A tryptophan sits in a helix at one side of this site, beside a run of strands and loops dotted with valines and threonines. It belongs to a PRC-barrel domain-containing protein from Alphaproteobacteria, the target for a 70-residue minibinder. Every structure and outcome here comes from computational prediction, with no assay behind it.

Target sequence: MSLLPQITTALSLHGIAVVSPSGRRIGELEDIAVGVTTGRVLHAVLALDTPSELGERYYAVPWETLTLDTANDRCVLNVPVETLRAAPALPSADAIDHADPRLRSAISSHFGRYPNAA

Starting binder: GPEEEIITLRELKELAKKVPEGLQVYIALVLDYVFVAPADMPIEELEEMAEKGEADPPDIEEVIKLAKNN

The predicted pose of the binder on its target:
């Protein structure tokens, strides 16, 4: 059965809502990291609505923790937000060093998974 | 294997603007990969690219090289 195309433009994803599985809004999708050689989506950066006590609001998650619901202009985070809060926070979106192997290692270590880029 | 170089979707969109006009960045949602194609490519061709199950490395890597050579 051929379904409707499962593509979307990158522009349509910036700033879409991130919700819990129950539909509660958590924050927004800030950016997506992609492997240059494979094109595979690896992790996403989320901007949480409520900053931490230190003012931190950016967190990275493995792509497989998200389910895109483009029909409703949102994505679902399939892990508890408390799990996200326990991960190391990131600096502002413009200052994140996505190439730093320590970032990818930290994501994999904290969540127990990370998409295979190779 | 060696660690793959990373680009963000935001960065790739900005680089695409620096190369031949009319390129657009897409996400294939079923297979979770990003590809670059002419913005005027018919939807049927875009759907075929999204269904292949593999990224086309020359598209992304070529955009990076062309943008850096501008």
């Amino acid at each position: 059965m051929s379904l409707l195309p499962q593509i979307t433009t990158a522009l349509s994803l910036h700033g879409i809502a991130v919700v819990s599985p129950s539909g509660r809004r958590i924050g927004e999708l800030e950016d997506i990291a992609v492997g240059v050689t494979t094109g595979r989506v690896l992790h996403a950066v989320l901007a949480l609505d409520t900053p931490s006590e230190l003012g931190e609001r950016y967190y990275a998650v493995p792509w497989e923790t998200l389910t895109l619901d483009t029909a409703n202009d949102r994505c679902v985070l399939n892990v508890p937000v408390e799990t996200l809060r326990a991960a190391p926070a990131l600096p502002s979106a413009d200052a994140i060093d996505h190439a730093d192997p320590r970032l990818r290692s930290a994501i994999s270590s904290h969540f127990g998974r990370y998409p295979n880029a190779a | 294997g060696p660690e793959e170089e990373i680009i963000t979707l935001r960065e790739l969109k900005e680089l695409a603007k620096k190369v031949p006009e009319g390129l657009q960045v897409y996400i294939a949602l079923v297979l979770d990969y990003v590809f670059v194609a002419p913005a005027d490519m018919p939807i049927e061709e875009l759907e075929e690219m999204a269904e292949k199950g593999e990224a086309d490395p020359p598209d992304i890597e070529e955009v990076i090289k062309l943008a850096k050579n501008n």

Edits always refer to the binder. Each design is built on the current lead and compared with it, beginning with the starting sequence.

The first design is Glu3Tyr/Glu4Lys/Leu29Tyr, all in loops. Glu3 forms a salt bridge with target Arg104, Glu4 hydrogen-bonds to the target's Val36–Thr38 loop, and Leu29 rests against target Leu68. The result is a probable large impairment. Tyr29 reaches target Leu66, but Tyr3 and Lys4 hardly engage. Lysine cannot accept hydrogen bonds as glutamate does, which may explain part of the loss.

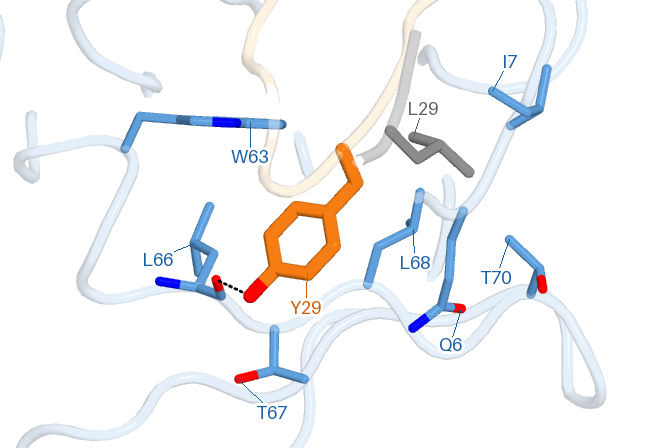
Leu29Tyr near target Gln6, Leu66 and Leu68, with the old side chain gray, the new one orange and target residues blue. Only one of the repeated predictions is pictured each time, with dashes for its possible hydrogen bonds; a bond that most other predictions lack is treated as absent in the text.

Glu4Thr/Glu61His changes that same loop glutamate and one in the third helix, which hydrogen-bonds to target Thr37. Predicted affinity is compromised. Thr4 makes no lasting contact, and His61 touches target Val36 but loses the hydrogen bond. Threonine is probably too short to replace Glu4.

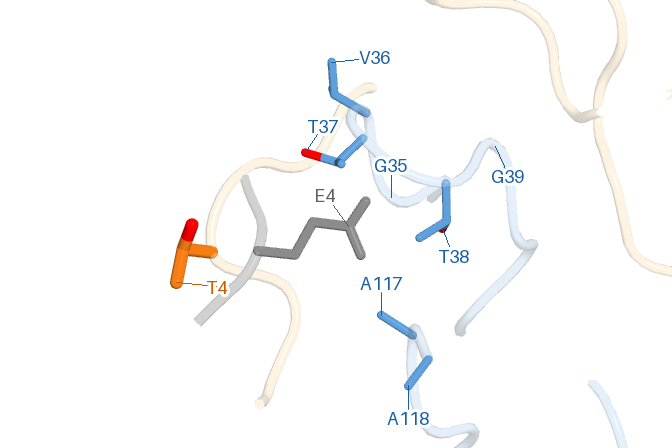
Glu4Thr beside target Val36, Thr37 and Thr38.

Val25His/Ile27Leu/Phe35Tyr alters two strands. Val25 and Ile27 pair backbones with target Ala10 and Thr8, while Phe35 lies against target Ile7. In silico, these edits should lower affinity sharply. The binder shifts, and both pairings and the Phe35 contact disappear. Removing two beta-branched residues, which favor strands, may unsettle this edge.

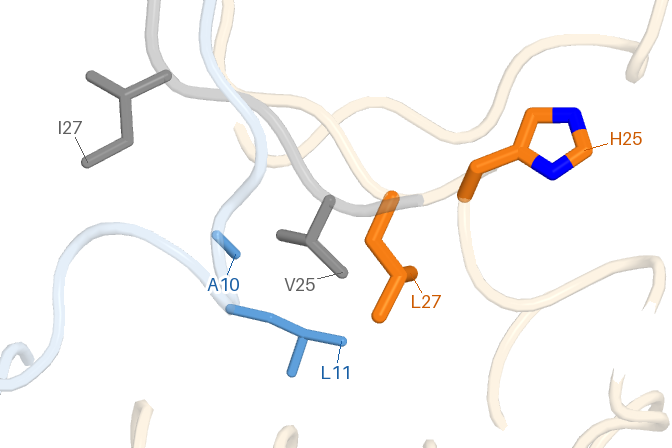
Ile27Leu and Val25His near target Ala10 and Leu11, with the old binder laid onto the new pose.

In Ile6Val/Ala55Gly, the first-strand isoleucine touches target Ala33, Leu42 and Arg104, while Ala55 has no stable target contact. This variant is expected to lose affinity. Val6 keeps target Ala33 and trades the others for His98 and Ala99. Glycine could destabilize the second helix, but the two effects cannot be separated.

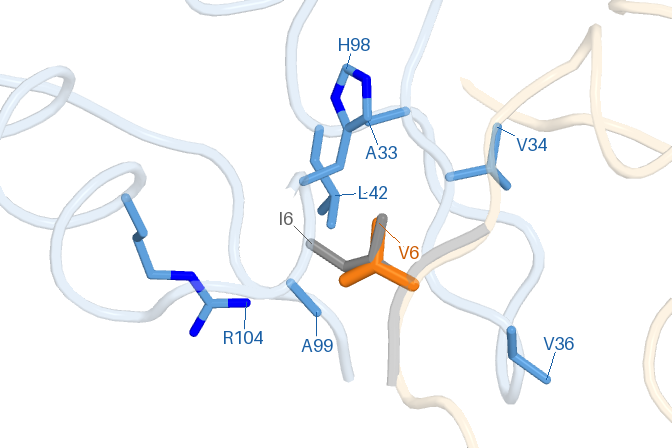
Ile6Val among target Ala33, Leu42, His98, Ala99 and Arg104.

Asp32Trp/Val34Phe/Glu61Tyr introduces three aromatics. In the third strand, Asp32 hydrogen-bonds to target Trp63 and binder Val34 meets the target's own Val34; Glu61 contacts target Val36 and Thr37. The modelled complex is much weaker. No reliable binding arrangement emerges, perhaps because the rings crowd a close-fitting surface.

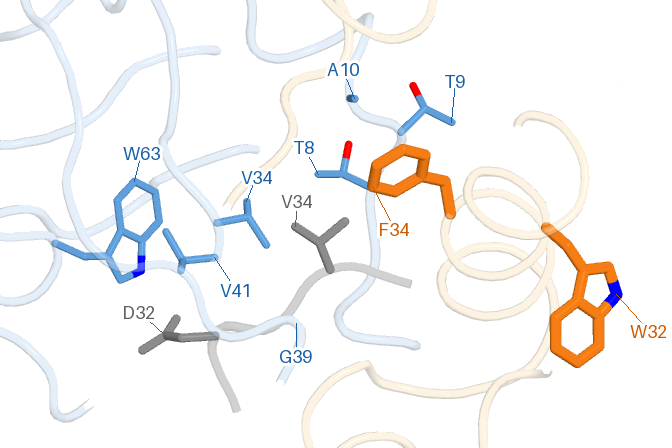
Asp32Trp and Val34Phe near target Val34, Val41 and Trp63, with the variant laid onto the earlier design's pose.

Leu9Asp/Val34Thr/Ile60Tyr replaces three aliphatic contacts: Leu9, in the first helix, with target Ala10 and Ile32; binder Val34 with target Val34; and Ile60 with target Val36. These edits should make predicted binding far weaker. The binder cannot be placed with confidence. Repulsion between Asp9 and target Asp31 is one possible cause, and lost hydrophobic packing is another.

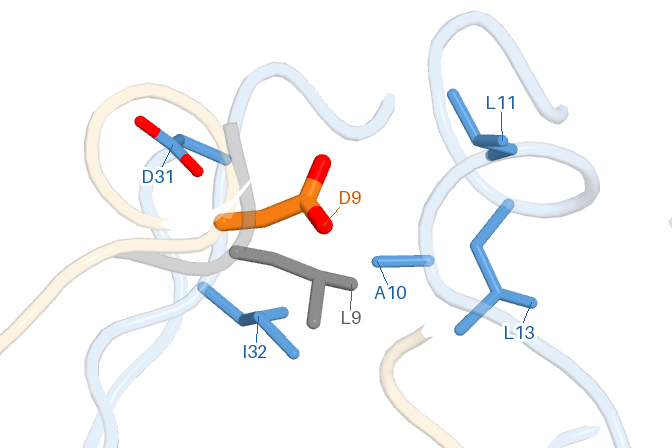
Leu9Asp near target Ala10, Asp31 and Ile32.

Glu5Met/Ile64Val changes a loop residue and a third-helix residue that both touch target Val36. It is a probable impairment. Met5 preserves the contact and its backbone hydrogen bond, but the shorter Val64 no longer reaches. Glu4 also loses some bonds to that target loop, suggesting a looser hold on it.

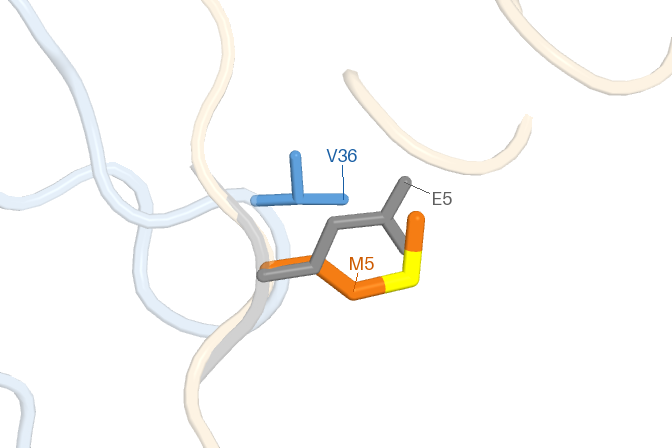
Glu5Met beside target Val36.

Ile6Val/Val30Asp/Leu31Ser revisits the residue against target Ala33 and Leu42, and changes two loop positions: Val30 grazes target Gln6, and Leu31 makes no steady contact. Predicted affinity improves, and this becomes the current lead. Val6 touches target Ala33, Leu42, His98 and Ala99, Ser31's backbone hydrogen-bonds to target Arg40, and Asp30 stays peripheral. Since Ile6Val also appeared in a losing design, the more polar loop may be what helps.

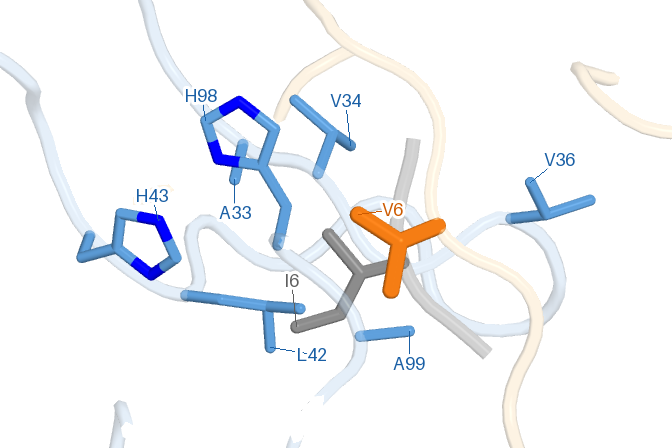
Ile6Val among target Ala33, Leu42, His98 and Ala99.

Leu9Arg/Ile60Val/Glu61Arg changes the leucine against target Ala10 and Ile32, plus two helix residues on target Val36. In silico, it should lower affinity greatly. Yet Arg9 gains a salt bridge with target Asp31, and Val60 and Arg61 still touch target Val36. The contacts do not explain the drop.

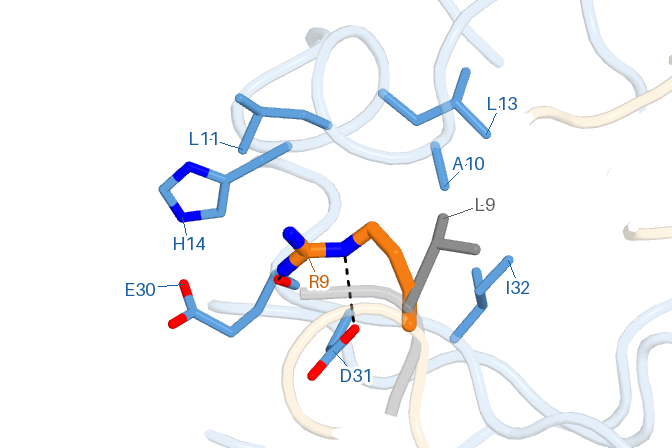
Leu9Arg near target Glu30, Asp31 and Ile32.

Leu9Arg/Lys13Glu pairs the same replacement of Leu9 with an edit one helical turn away, where Lys13 only brushes target Ala10, Leu11 and His14. This variant is expected to gain affinity, and becomes the current lead. Arg9 again bridges to target Asp31 while retaining the nonpolar contacts, and Glu13 hydrogen-bonds to target Leu11's backbone. Glu13 may also balance the arginine's charge. The contrast suggests that Arg9 depends on its company, or that the edits at 60 and 61 were costly.

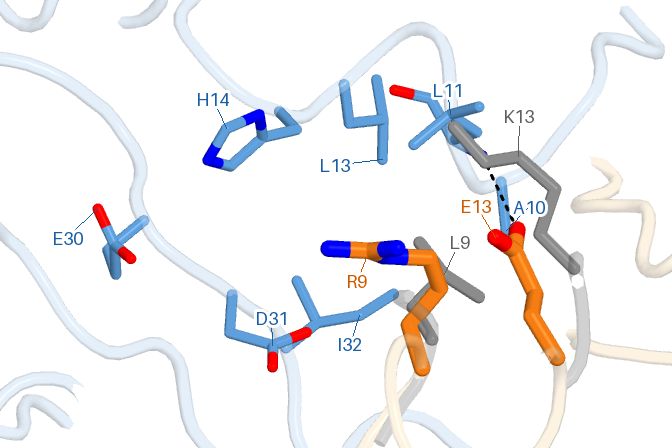
Leu9Arg and Lys13Glu near target Leu11, His14, Asp31 and Ile32.

Ile27Val/Ile60Val trims two isoleucines, one against target Thr8 and Leu13, the other against target Val36. The modelled complex is weaker. Both valines stay in contact, though Val27 swaps its packing with target Thr8 for Ala10. The smaller side chains may fill their spaces less well.

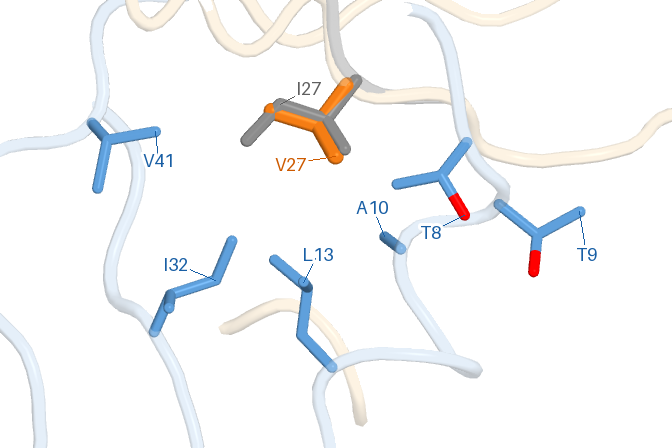
Ile27Val near target Thr8, Ala10 and Leu13.

In Val6Met/Leu29Ile, the valine touches target Ala33 and Ala99, and the leucine touches a patch including target Leu13, Leu68 and Thr70. Predicted binding should be about the same, so the current lead stays. Met6 reaches target Leu42, His43, His98 and Arg104 instead, while Ile29 keeps its partners except target Leu13. Both positions seem to allow some hydrophobic variety.

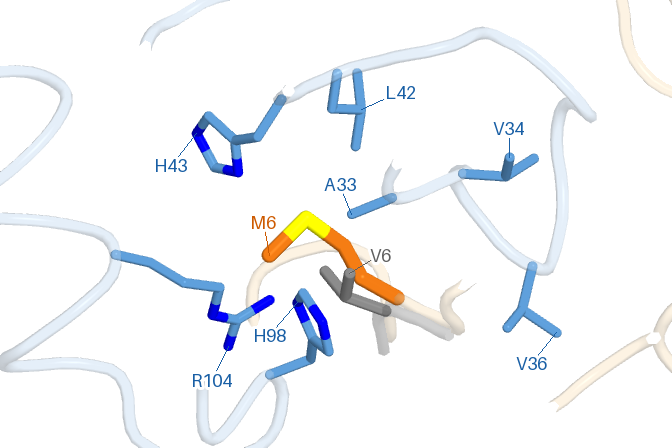
Val6Met among target Ala33, Leu42, His43, His98 and Arg104.

Ile27Val/Ala28Asp/Glu61Arg shortens the isoleucine on target Leu13, replaces its neighbor that skims target Gln6 and Ile7, and reverses the charge beside target Thr37. This is a probable impairment. Asp28 gains a hydrogen bond to target Gln6 and Arg61 keeps one to target Thr37, but binder Glu47 and Glu51 lose target Pro5. Aspartate's poor fit in strands may contribute.

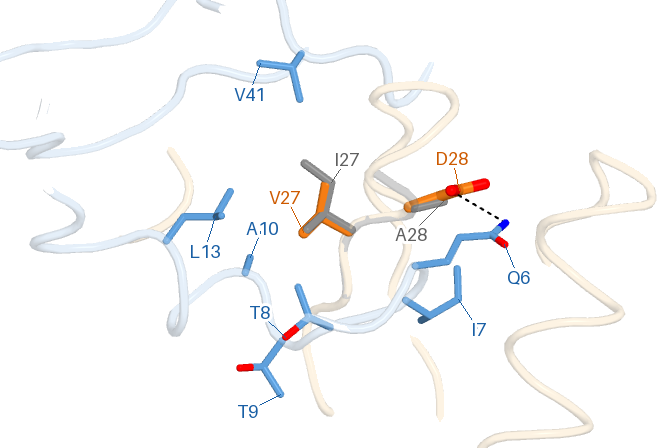
Ile27Val and Ala28Asp near target Gln6, Ile7, Thr8 and Leu13.

Tyr26Val/Tyr33Thr removes two strand aromatics: Tyr26 covers target Ile7 and Thr9, and Tyr33 lies against target Gly39. Predicted affinity is compromised. Thr33 adds target Arg40, but Val26 no longer touches target Thr9, presumably because it is too small to span both partners.

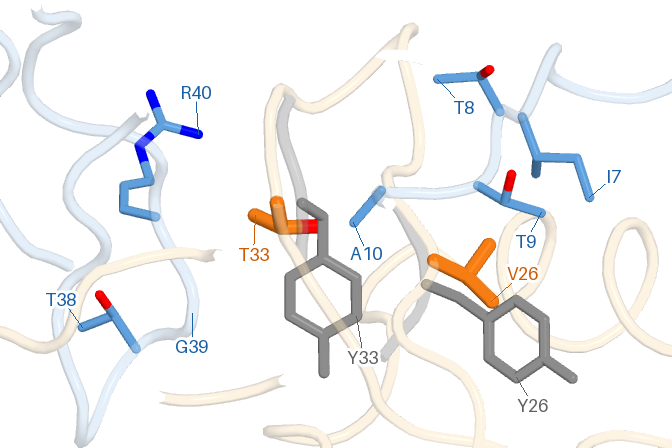
Tyr26Val and Tyr33Thr near target Ile7, Thr9, Gly39 and Arg40.

Ile27Val/Ile43Leu/Glu47Ala combines the trim beside target Thr8 and Leu13 with two second-helix edits. Ile43 has no regular target partner, while Glu47 touches target Leu4, Pro5 and Ile7. In silico, this should lower affinity. Ala47 retains only target Pro5, and Val27 packs only against target Ala10. Ile27Val has now featured in three losing designs, which suggests a preference for isoleucine, though it never appears alone.

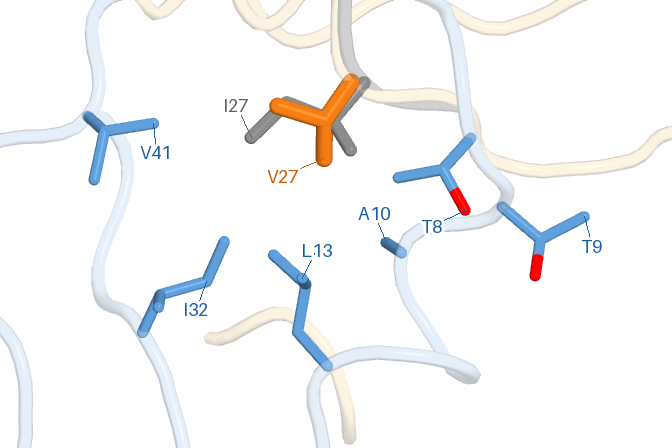
Ile27Val near target Thr8, Ala10 and Leu13.

Ile7Leu/Tyr26His changes a first-strand residue that pairs with target Val34 and touches target Val36, along with the tyrosine over target Ile7 and Thr9. The variant is expected to lose a great deal of affinity. Leu7 keeps its contacts, while His26, like Val26, loses target Thr9. That seems too little to explain the whole decline, and leucine's weaker strand preference may add to it.

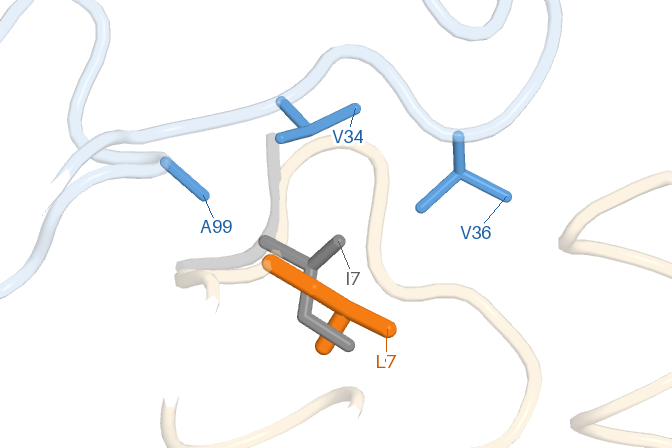
Ile7Leu near target Val34 and Val36.

The best design overall is the Leu9Arg/Lys13Glu variant, which also carries Ile6Val/Val30Asp/Leu31Ser. It has a confidently modelled interface and is predicted to bind far better than the start.

Final binder: GPEEEVITRRELEELAKKVPEGLQVYIALDSDYVFVAPADMPIEELEEMAEKGEADPPDIEEVIKLAKNN

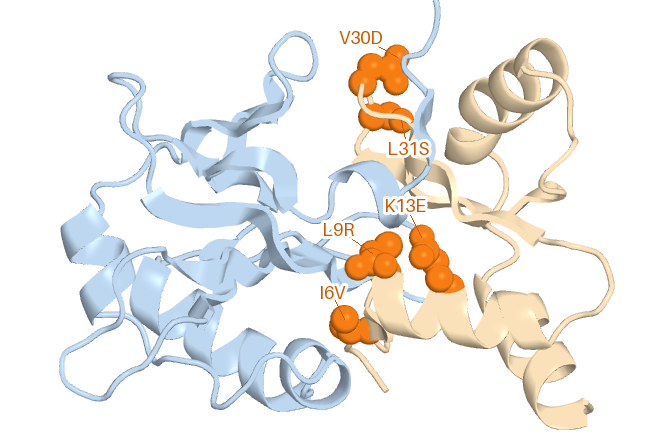
The whole final complex, with the target pale blue, the binder pale orange and side chains that differ from the start as orange spheres.

The predictions favor a binder that pairs backbones with the target along three stretches: binder positions 5–9 with target 32–36, binder 25–29 with target 6–10, and binder 32–34 with target 39–41. Because edits came in groups, the side-chain preferences are inferences. They point to beta-branched Ile7, Val25, Ile27 and Val34 in the binder's strands, tyrosine at 26, and full-sized isoleucines at 60 and 64 around target Val36. Positions 6 and 29 appear to accept more than one hydrophobic residue.

Among polar contacts, the predictions favor Glu4 at the target's Val36–Thr38 loop, Glu61 at target Thr37 and Asp32 at target Trp63. They also favor Arg9 facing target Asp31 when accompanied by Glu13, and a polar loop at binder 30 and 31. They argue against crowding the third strand with larger rings, putting an acid at 9, replacing Glu4, or trimming the side chains that cover target Leu13 and Val36.